Scientist: The target is a Uma2 family endonuclease from Streptomycetaceae: MTERTVYEHLRKYAAELVPAEGVGYPEISHGQIVMMMSPVKRHELAARRLRRQLDDQVGRTNPGYIAETGPQVESVPLGIMRRPDLVVIPEASLEEEGENVDASEVLLVAEIVSRTNPENDYVGKMRDYPAMKIPHYLIIDPRTGTCHHHARPVGCGDQARYDKSRDYDFGEVITIGEWTVDSGEFLRYGASSS

The starting design is a nanobody, with residues numbered sequentially along each chain: QVQLVESGGGLVQPGGSLRLSCVASGFTVSDDNMNWFRQAPGKEREFVAGVLWGSDKTYYADSVKGRFTVSRDDAKNTVYLQMNSLKPEDTGVYYCKRSSDYGVPPLWGQGTQVTVSS

The predicted pose of the binder on its target:
């Protein structure tokens, strides 16, 4: 059974899955279903504020592109499907029928780290996104009040990595090419109340 | 050797003013984003103000907007923080930071103490 055939079976299964209460929709990576927890309010707010900051700038620098929350991203040859918290893509990609945006159309993905399971963002997606040749990966970590920008995917397959990295503390302006993100708009997660 | 050295901290009454300086060595301040952070005892370090490379564009934490001004003097390779209308809540160690760049980790100064009390 080929990796493509395994991925196609998993994609069909994932598309039909109705997540249990408190669990988010699944992702697919390296022949496995990856389950995620549903986001909390400050996670959702960070994604909303990031979209607001980027969408206008992106439209000016790259006509026909948008910043949006919600779209799923896939690479069929790699057997990867991820649900980034924000993507930068051509708007035309969403006009087409289907569930997934091809990774080759994506200029940027952003992930907002949940209170739990940071390895998905710092390990799994740090492996997957450069393999998918996505030019920019932005991690926003409300647990620590930090942001991490990765760029310039190099290598192929298991050798793929980002060649450029910048680290920021909340409050600093993040620069991504011609775009800027004011990380002072993001809130840290509160002291552990749960 | 690259380094940042802060100075100008001290004890000041509420409502008073201080000007902090951050002198850079081994690199040019206008080539990098330069930031001020502060840390009160028992609290996490927090952003105060910053200036973007190559411009006069500045950014401020909400708690200091309208009271603090960050600036850069390229001839002296120095970043300043003018702090006006100081409050007891502004007390802490103030750090100058150069943001990270590709292959270059962020650089922190040693800090200068600011104490606002009557």
């Amino acid at each position: 059974m080929t990796e493509r055939t395994v991925y196609e079976h998993l994609r069909k299964y994932a598309a039909e899955l109705v997540p249990a209460e408190g669990v988010g929709y699944p992702e697919i990576s390296h022949g496995q279903i990856v389950m995620m927890m549903s986001p909390v309010k400050r996670h959702e707010l960070a994604a909303r504020r990031l979209r607001r900051q980027l969408d206008d700038q992106v439209g000016r620098t790259n006509p026909g592109y948008i910043a949006e929350t919600g779209p799923q991203v896939e690479s069929v040859p790699l057997g990867i499907m991820r649900r980034p918290d924000l993507v930068v893509i051509p708007e035309a990609s969403l006009e087409e029928e289907g569930e997934n945006v091809d990774a080759s159309e994506v200029l940027l993905v952003a992930e907002i780290v949940s209170r739990t399971n940071p390895e998905n963002d710092y390990v799994g997606k740090m492996r997957d996104y450069p393999a998918m040749k996505i030019p920019h990966y932005l991690i926003i970590d409300p647990r620590t009040g930090t942001c991490h920008h990765h760029a310039r995917p190099v290598g192929c397959g298991d050798q793929a990595r980002y060649d450029k990295s910048r680290d920021y503390d909340f409050g600093e302006v993040i620069t991504i090419g011609e775009w800027t993100v004011d990380s002072g708009e993001f809130l840290r997660y509160g002291a552990s109340s749960s | 050797q690259v380094q940042l050295v802060e100075s100008g901290g001290g004890l000041v009454q509420p409502g008073g003013s201080l000007r902090l300086s951050c002198v850079a060595s081994g690199f040019t301040v206008s080539d990098d984003n330069m930031n001020w952070f502060r840390q009160a005892p028992g609290k996490e370090r927090e952003f105060v103000a910053g200036v973007l490379w190559g411009s006069d564009k500045t950014y401020y934490a909400d708690s200091v907007k309208g009271r603090f001004t960050v600036s850069r003097d390229d001839a002296k390779n120095t970043v300043y923080l003018q702090m006006n209308s100081l409050k007891p809540e502004d007390t802490g160690v103030y750090y100058c930071k150069r943001s990270s760049d590709y292959g270059v980790p962020p650089l922190w100064g040693q800090g200068t103490q600011v104490t606002v009390s009557s």

How does it sit?

Colleague: The binder's K97 forms salt bridges with the target's D169 and E172, while its N35 and S99 hydrogen-bond to E172. Framework residues F37 and F47 cover the same area, and L52 and Y59 of CDR2 rest against the target's V173. In CDR3, S100 hydrogen-bonds to the target's D167 backbone, D101 pairs with its R166, and Y102 lies against its K164 and R166. All structures and outcomes here are computed, with no experimental testing.

Scientist: What happens with W53→G and Y102→E together?

Colleague: Predicted binding is much stronger. Position 53, in CDR2, has no lasting target contact before or after. E102 adds salt bridges with the target's K164 and R166, which tyrosine could only lean against. Charge pairing is a plausible cause, but the substitutions come together, so neither can take sole credit. This variant becomes the parent sequence.

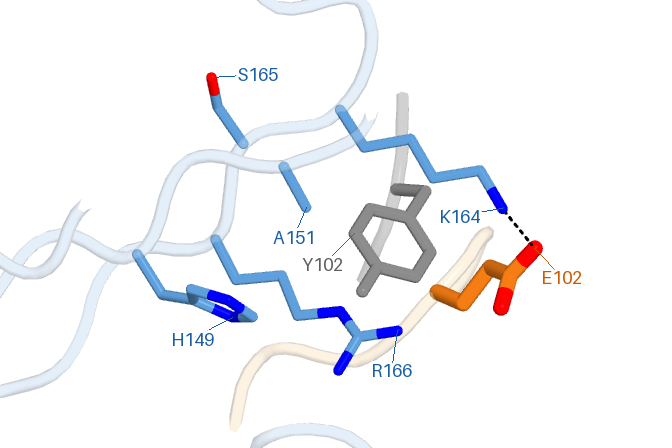
Y102→E near the target's K164 and R166, with the old side chain gray, the new one orange and target residues blue. In every panel, a dashed line is a polar contact in that particular model; some don't hold up in repeat predictions, and the text doesn't count them.

Scientist: And S100→A, in CDR3?

Colleague: That is computed to be favorable, and it carries forward. In the parent sequence, serine only grazes the target's R166, D167, Y168 and E172. Alanine settles against R166 and Y168, suggesting that a methyl group serves better here than an underused hydroxyl.

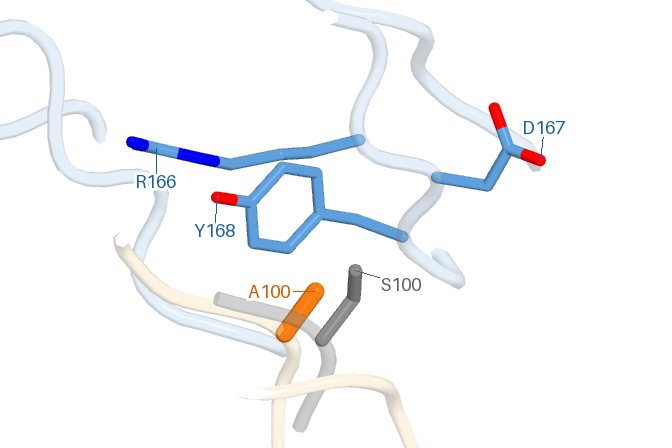
S100→A beside the target's R166, D167 and Y168.

Scientist: What about K97→Y?

Colleague: It is predicted to be very damaging, and the variant has no reliable docking position. Lysine's positive charge pairs with the target's D169 and E172. A neutral, bulky tyrosine cannot make those salt bridges, which probably explains the loss.

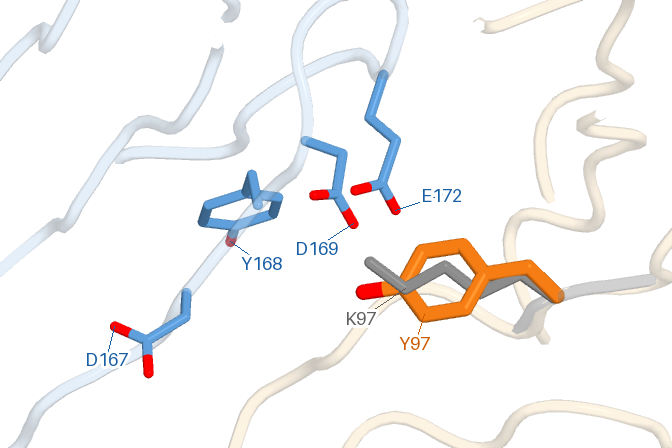
K97→Y overlaid on the parent sequence's pose, near the target's D169 and E172.

Scientist: How does S99→T fare?

Colleague: Predicted binding is far weaker. Threonine keeps serine's hydrogen bond to the target's E172 and adds contact with Y168. However, the binder's A100 comes away from R166 and Y168, and its E44 loses packing against R188. The extra methyl may crowd CDR3 out of position.

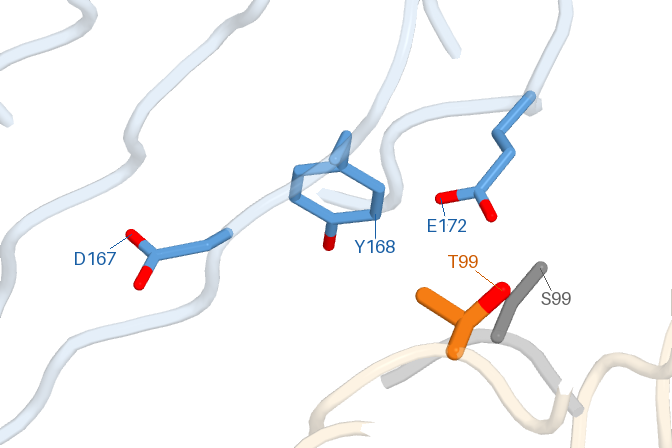
S99→T with the target's D167, Y168 and E172.

Scientist: What does Y59→K do in CDR2?

Colleague: The substitution is predicted to be advantageous and joins the parent sequence. Like tyrosine, lysine lies against the target's V173, but it also hydrogen-bonds to the G171 backbone and forms a salt bridge with D182. Its carbon chain seems to preserve the nonpolar contact while its charged tip finds new partners.

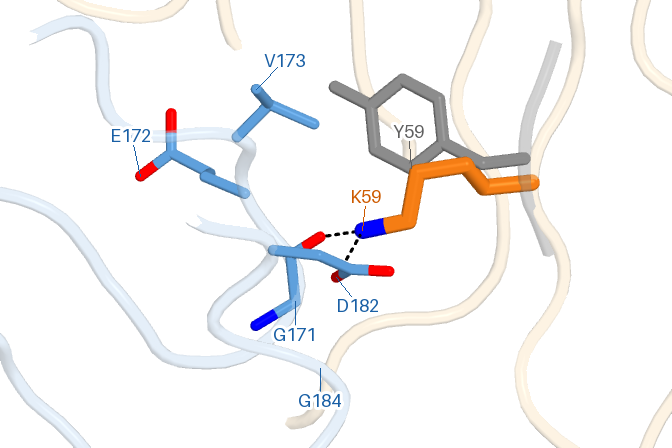
Y59→K among the target's G171, V173 and D182.

Scientist: And N35→K, in CDR1?

Colleague: That is computed to be strongly unfavorable. In the parent sequence, asparagine only brushes the target's E172, and with lysine no convincing complex emerges. The charge would complement E172, but the longer chain may lack room where the binder's K97 and S99 already converge.

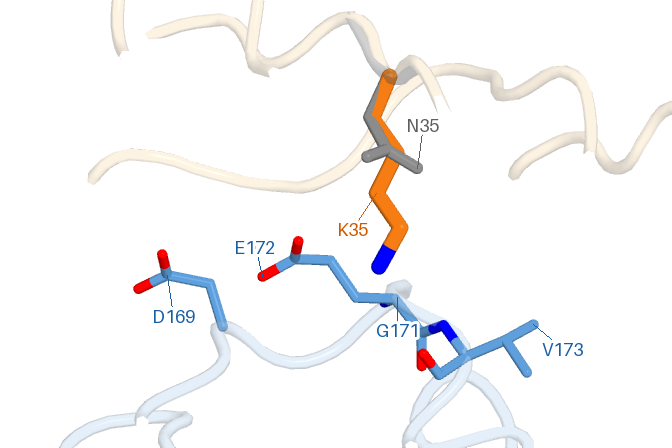
N35→K overlaid on the parent sequence's pose, near the target's D169 and E172.

Scientist: What if D101→R reverses a charge in CDR3?

Colleague: It is predicted to be tolerated, with no real gain, so D101 stays. By now the aspartate only skims the target's R166 and T175, and arginine is similarly loose beside R166 and Y168. Its charge seems to matter little.

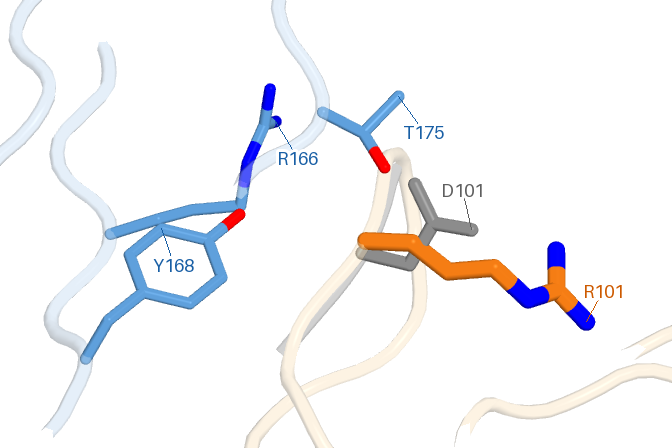
D101→R near the target's R166, Y168 and T175.

Scientist: How about A100→W?

Colleague: Predicted binding is much weaker. Alanine nestles against the target's R166 and Y168, with a backbone hydrogen bond to Y168. Tryptophan makes only glancing contact with S165, R166 and D167, and the binder's E102 loses its salt bridges. The ring is probably too large to let the loop sit close.

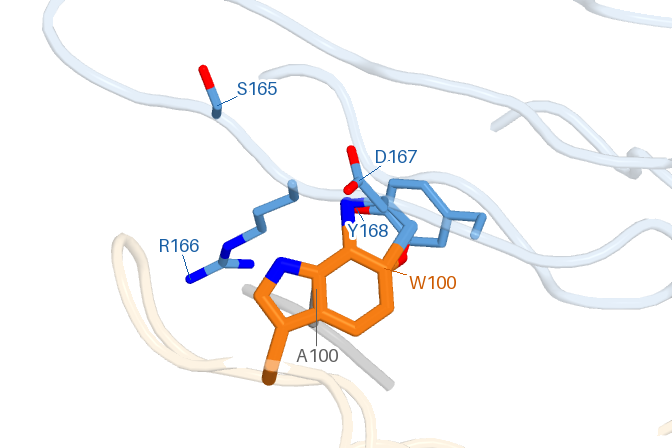
A100→W near the target's R166 and Y168, with the old binder overlaid on the new pose.

Scientist: And G103→H, further along CDR3?

Colleague: It is computed to be about neutral, so glycine stays. Glycine has no persistent target contact, and histidine just reaches the target's R166. The binder's E102 trades its salt bridges for backbone hydrogen bonds with K164 and R166, while its R45 gains a salt bridge with D169. These changes may offset one another.

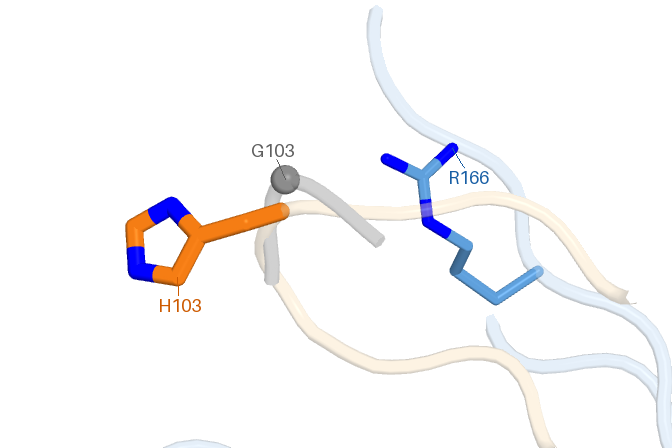
G103→H beside the target's R166.

Scientist: What comes of combining N35→W with D101→T?

Colleague: The pair is predicted to be severely damaging, with no dependable binding arrangement. Both original residues touch the target only lightly, N35 at E172 and D101 at R166 and T175. This variant alone cannot show which substitution is responsible.

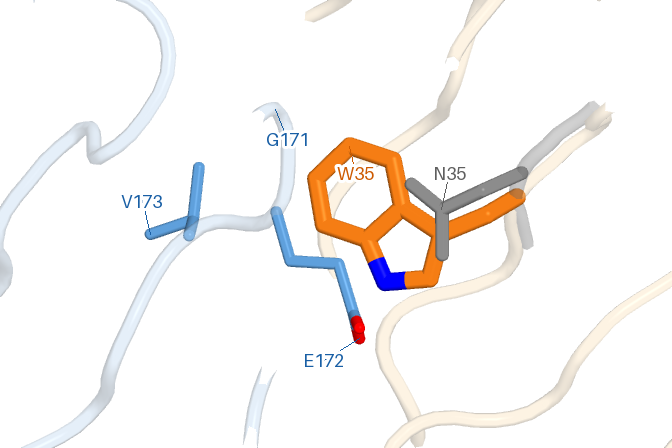
N35→W with the target's G171, E172 and V173.

Scientist: And N35→W by itself?

Colleague: Predicted binding is again far weaker, so tryptophan suffices for a large loss. It makes more contact than asparagine, hydrogen-bonding to the target's E172 and pressing against E172 and V173. But the binder's A100 loses its packing and backbone hydrogen bond with Y168. Bulk here apparently gains local contacts at CDR3's expense.

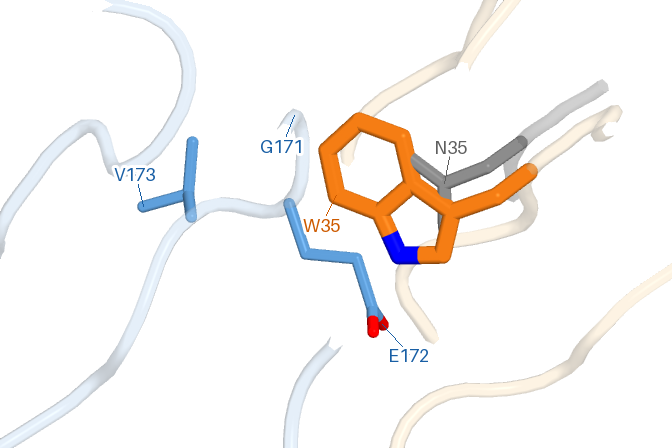
N35→W alone, near the target's G171, E172 and V173.

Scientist: What about N35→Q?

Colleague: That too is computed to be highly unfavorable, and the binder's placement becomes uncertain. Glutamine keeps the amide that asparagine holds near the target's E172, adding only a methylene. Alongside lysine and tryptophan, this suggests a size limit, though the contacts do not establish one.

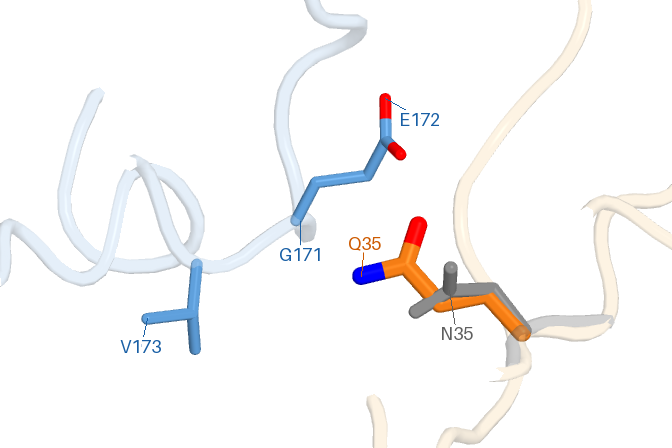
N35→Q overlaid on the parent sequence's pose, near the target's E172 and V173.

Scientist: How does S99→N compare with the parent sequence?

Colleague: Predicted binding is weaker. Asparagine retains serine's hydrogen bond to the target's E172, adds bonds to R166 and the D167 backbone, and lies against R166 and Y168. Yet the binder's A100 loses its hold on R166 and Y168. As with threonine, the larger residue seems to displace its neighbor.

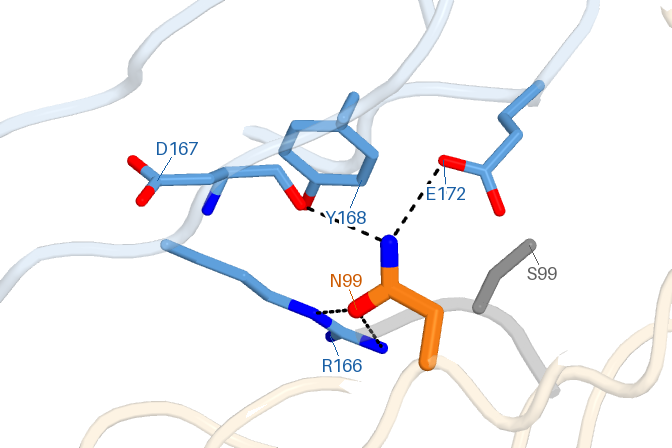
S99→N among the target's R166, D167, Y168 and E172.

Scientist: And S99→K?

Colleague: It is predicted to be very damaging, leaving no well-defined complex. Lysine could in principle replace serine's hydrogen bond to the target's E172 with a salt bridge, but this site probably cannot accommodate its length.

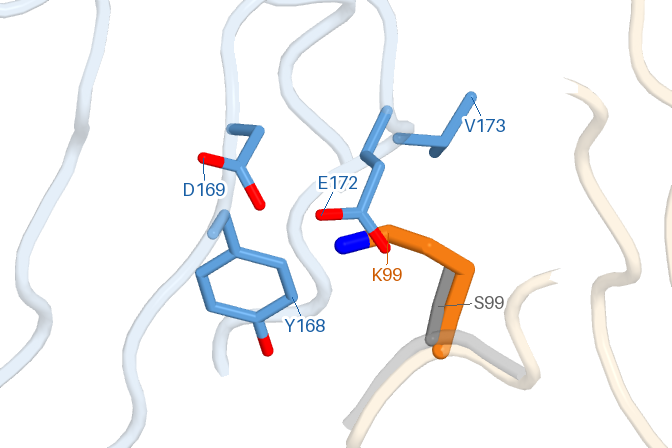
S99→K overlaid on the parent sequence's pose, near the target's Y168 and E172.

Scientist: What do N33→R and K97→L do together?

Colleague: They are computed to be strongly unfavorable, and no trustworthy fit is found. N33, in CDR1, only grazes the target's V173, while leucine cannot replace K97's salt bridges with D169 and E172. Losing those would be consistent with the K97→Y result, but the arginine may also contribute.

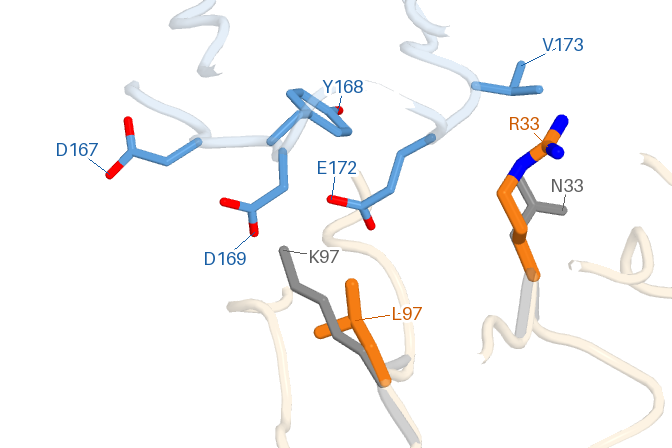
N33→R and K97→L overlaid on the parent sequence's pose, near the target's D169, E172 and V173.

Scientist: What about E102→W?

Colleague: Predicted binding is weaker. Tryptophan rests against the target's K164 but gives up glutamate's salt bridges with K164 and R166. This supports the inference that the basic patch prefers an acid to an aromatic ring.

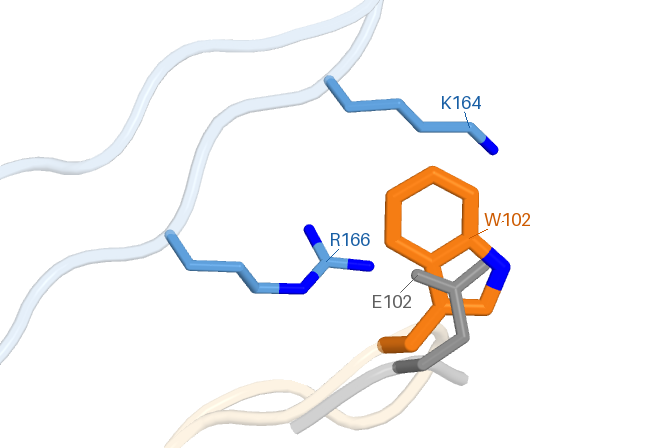
E102→W beside the target's K164 and R166.

Scientist: Which design comes out best overall?

Colleague: The one carrying W53→G, Y59→K, S100→A and Y102→E: QVQLVESGGGLVQPGGSLRLSCVASGFTVSDDNMNWFRQAPGKEREFVAGVLGGSDKTKYADSVKGRFTVSRDDAKNTVYLQMNSLKPEDTGVYYCKRSADEGVPPLWGQGTQVTVSS

Its predicted binding is much stronger than the starting design's, and its interface is modelled with confidence.

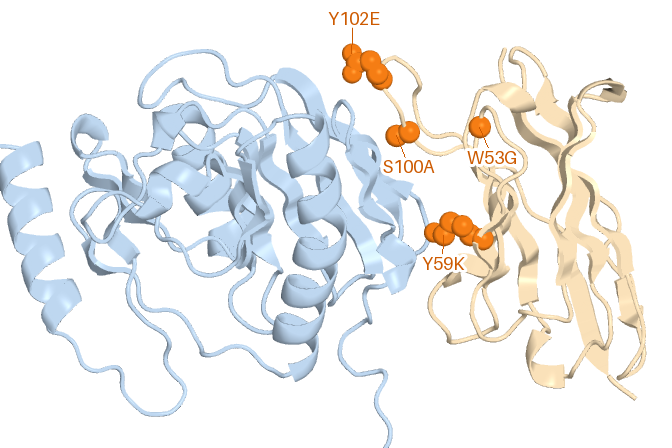
The final complex, with the target pale blue, the binder pale orange and side chains that differ from the start as orange spheres.

Scientist: So what does this target want from a binder?

Colleague: The predictions favor matched charges around a close-fitting CDR3. On the binder, that means lysine at 97 for the target's D169 and E172, lysine at 59 for D182 and the G171 backbone, and glutamate at 102 for K164 and R166. They also favor small residues: serine at 99 to hydrogen-bond with E172, and alanine at 100 against R166 and Y168.

The binder's F37, F47 and L52 supply packing and its E44 pairs with the target's R188, though these positions are not varied. Positions 101 and 103 appear more forgiving. The predictions argue against removing the charge at 97, placing a large ring at 100 or 102, or enlarging 35 or 99, even when the larger side chain makes more contacts of its own.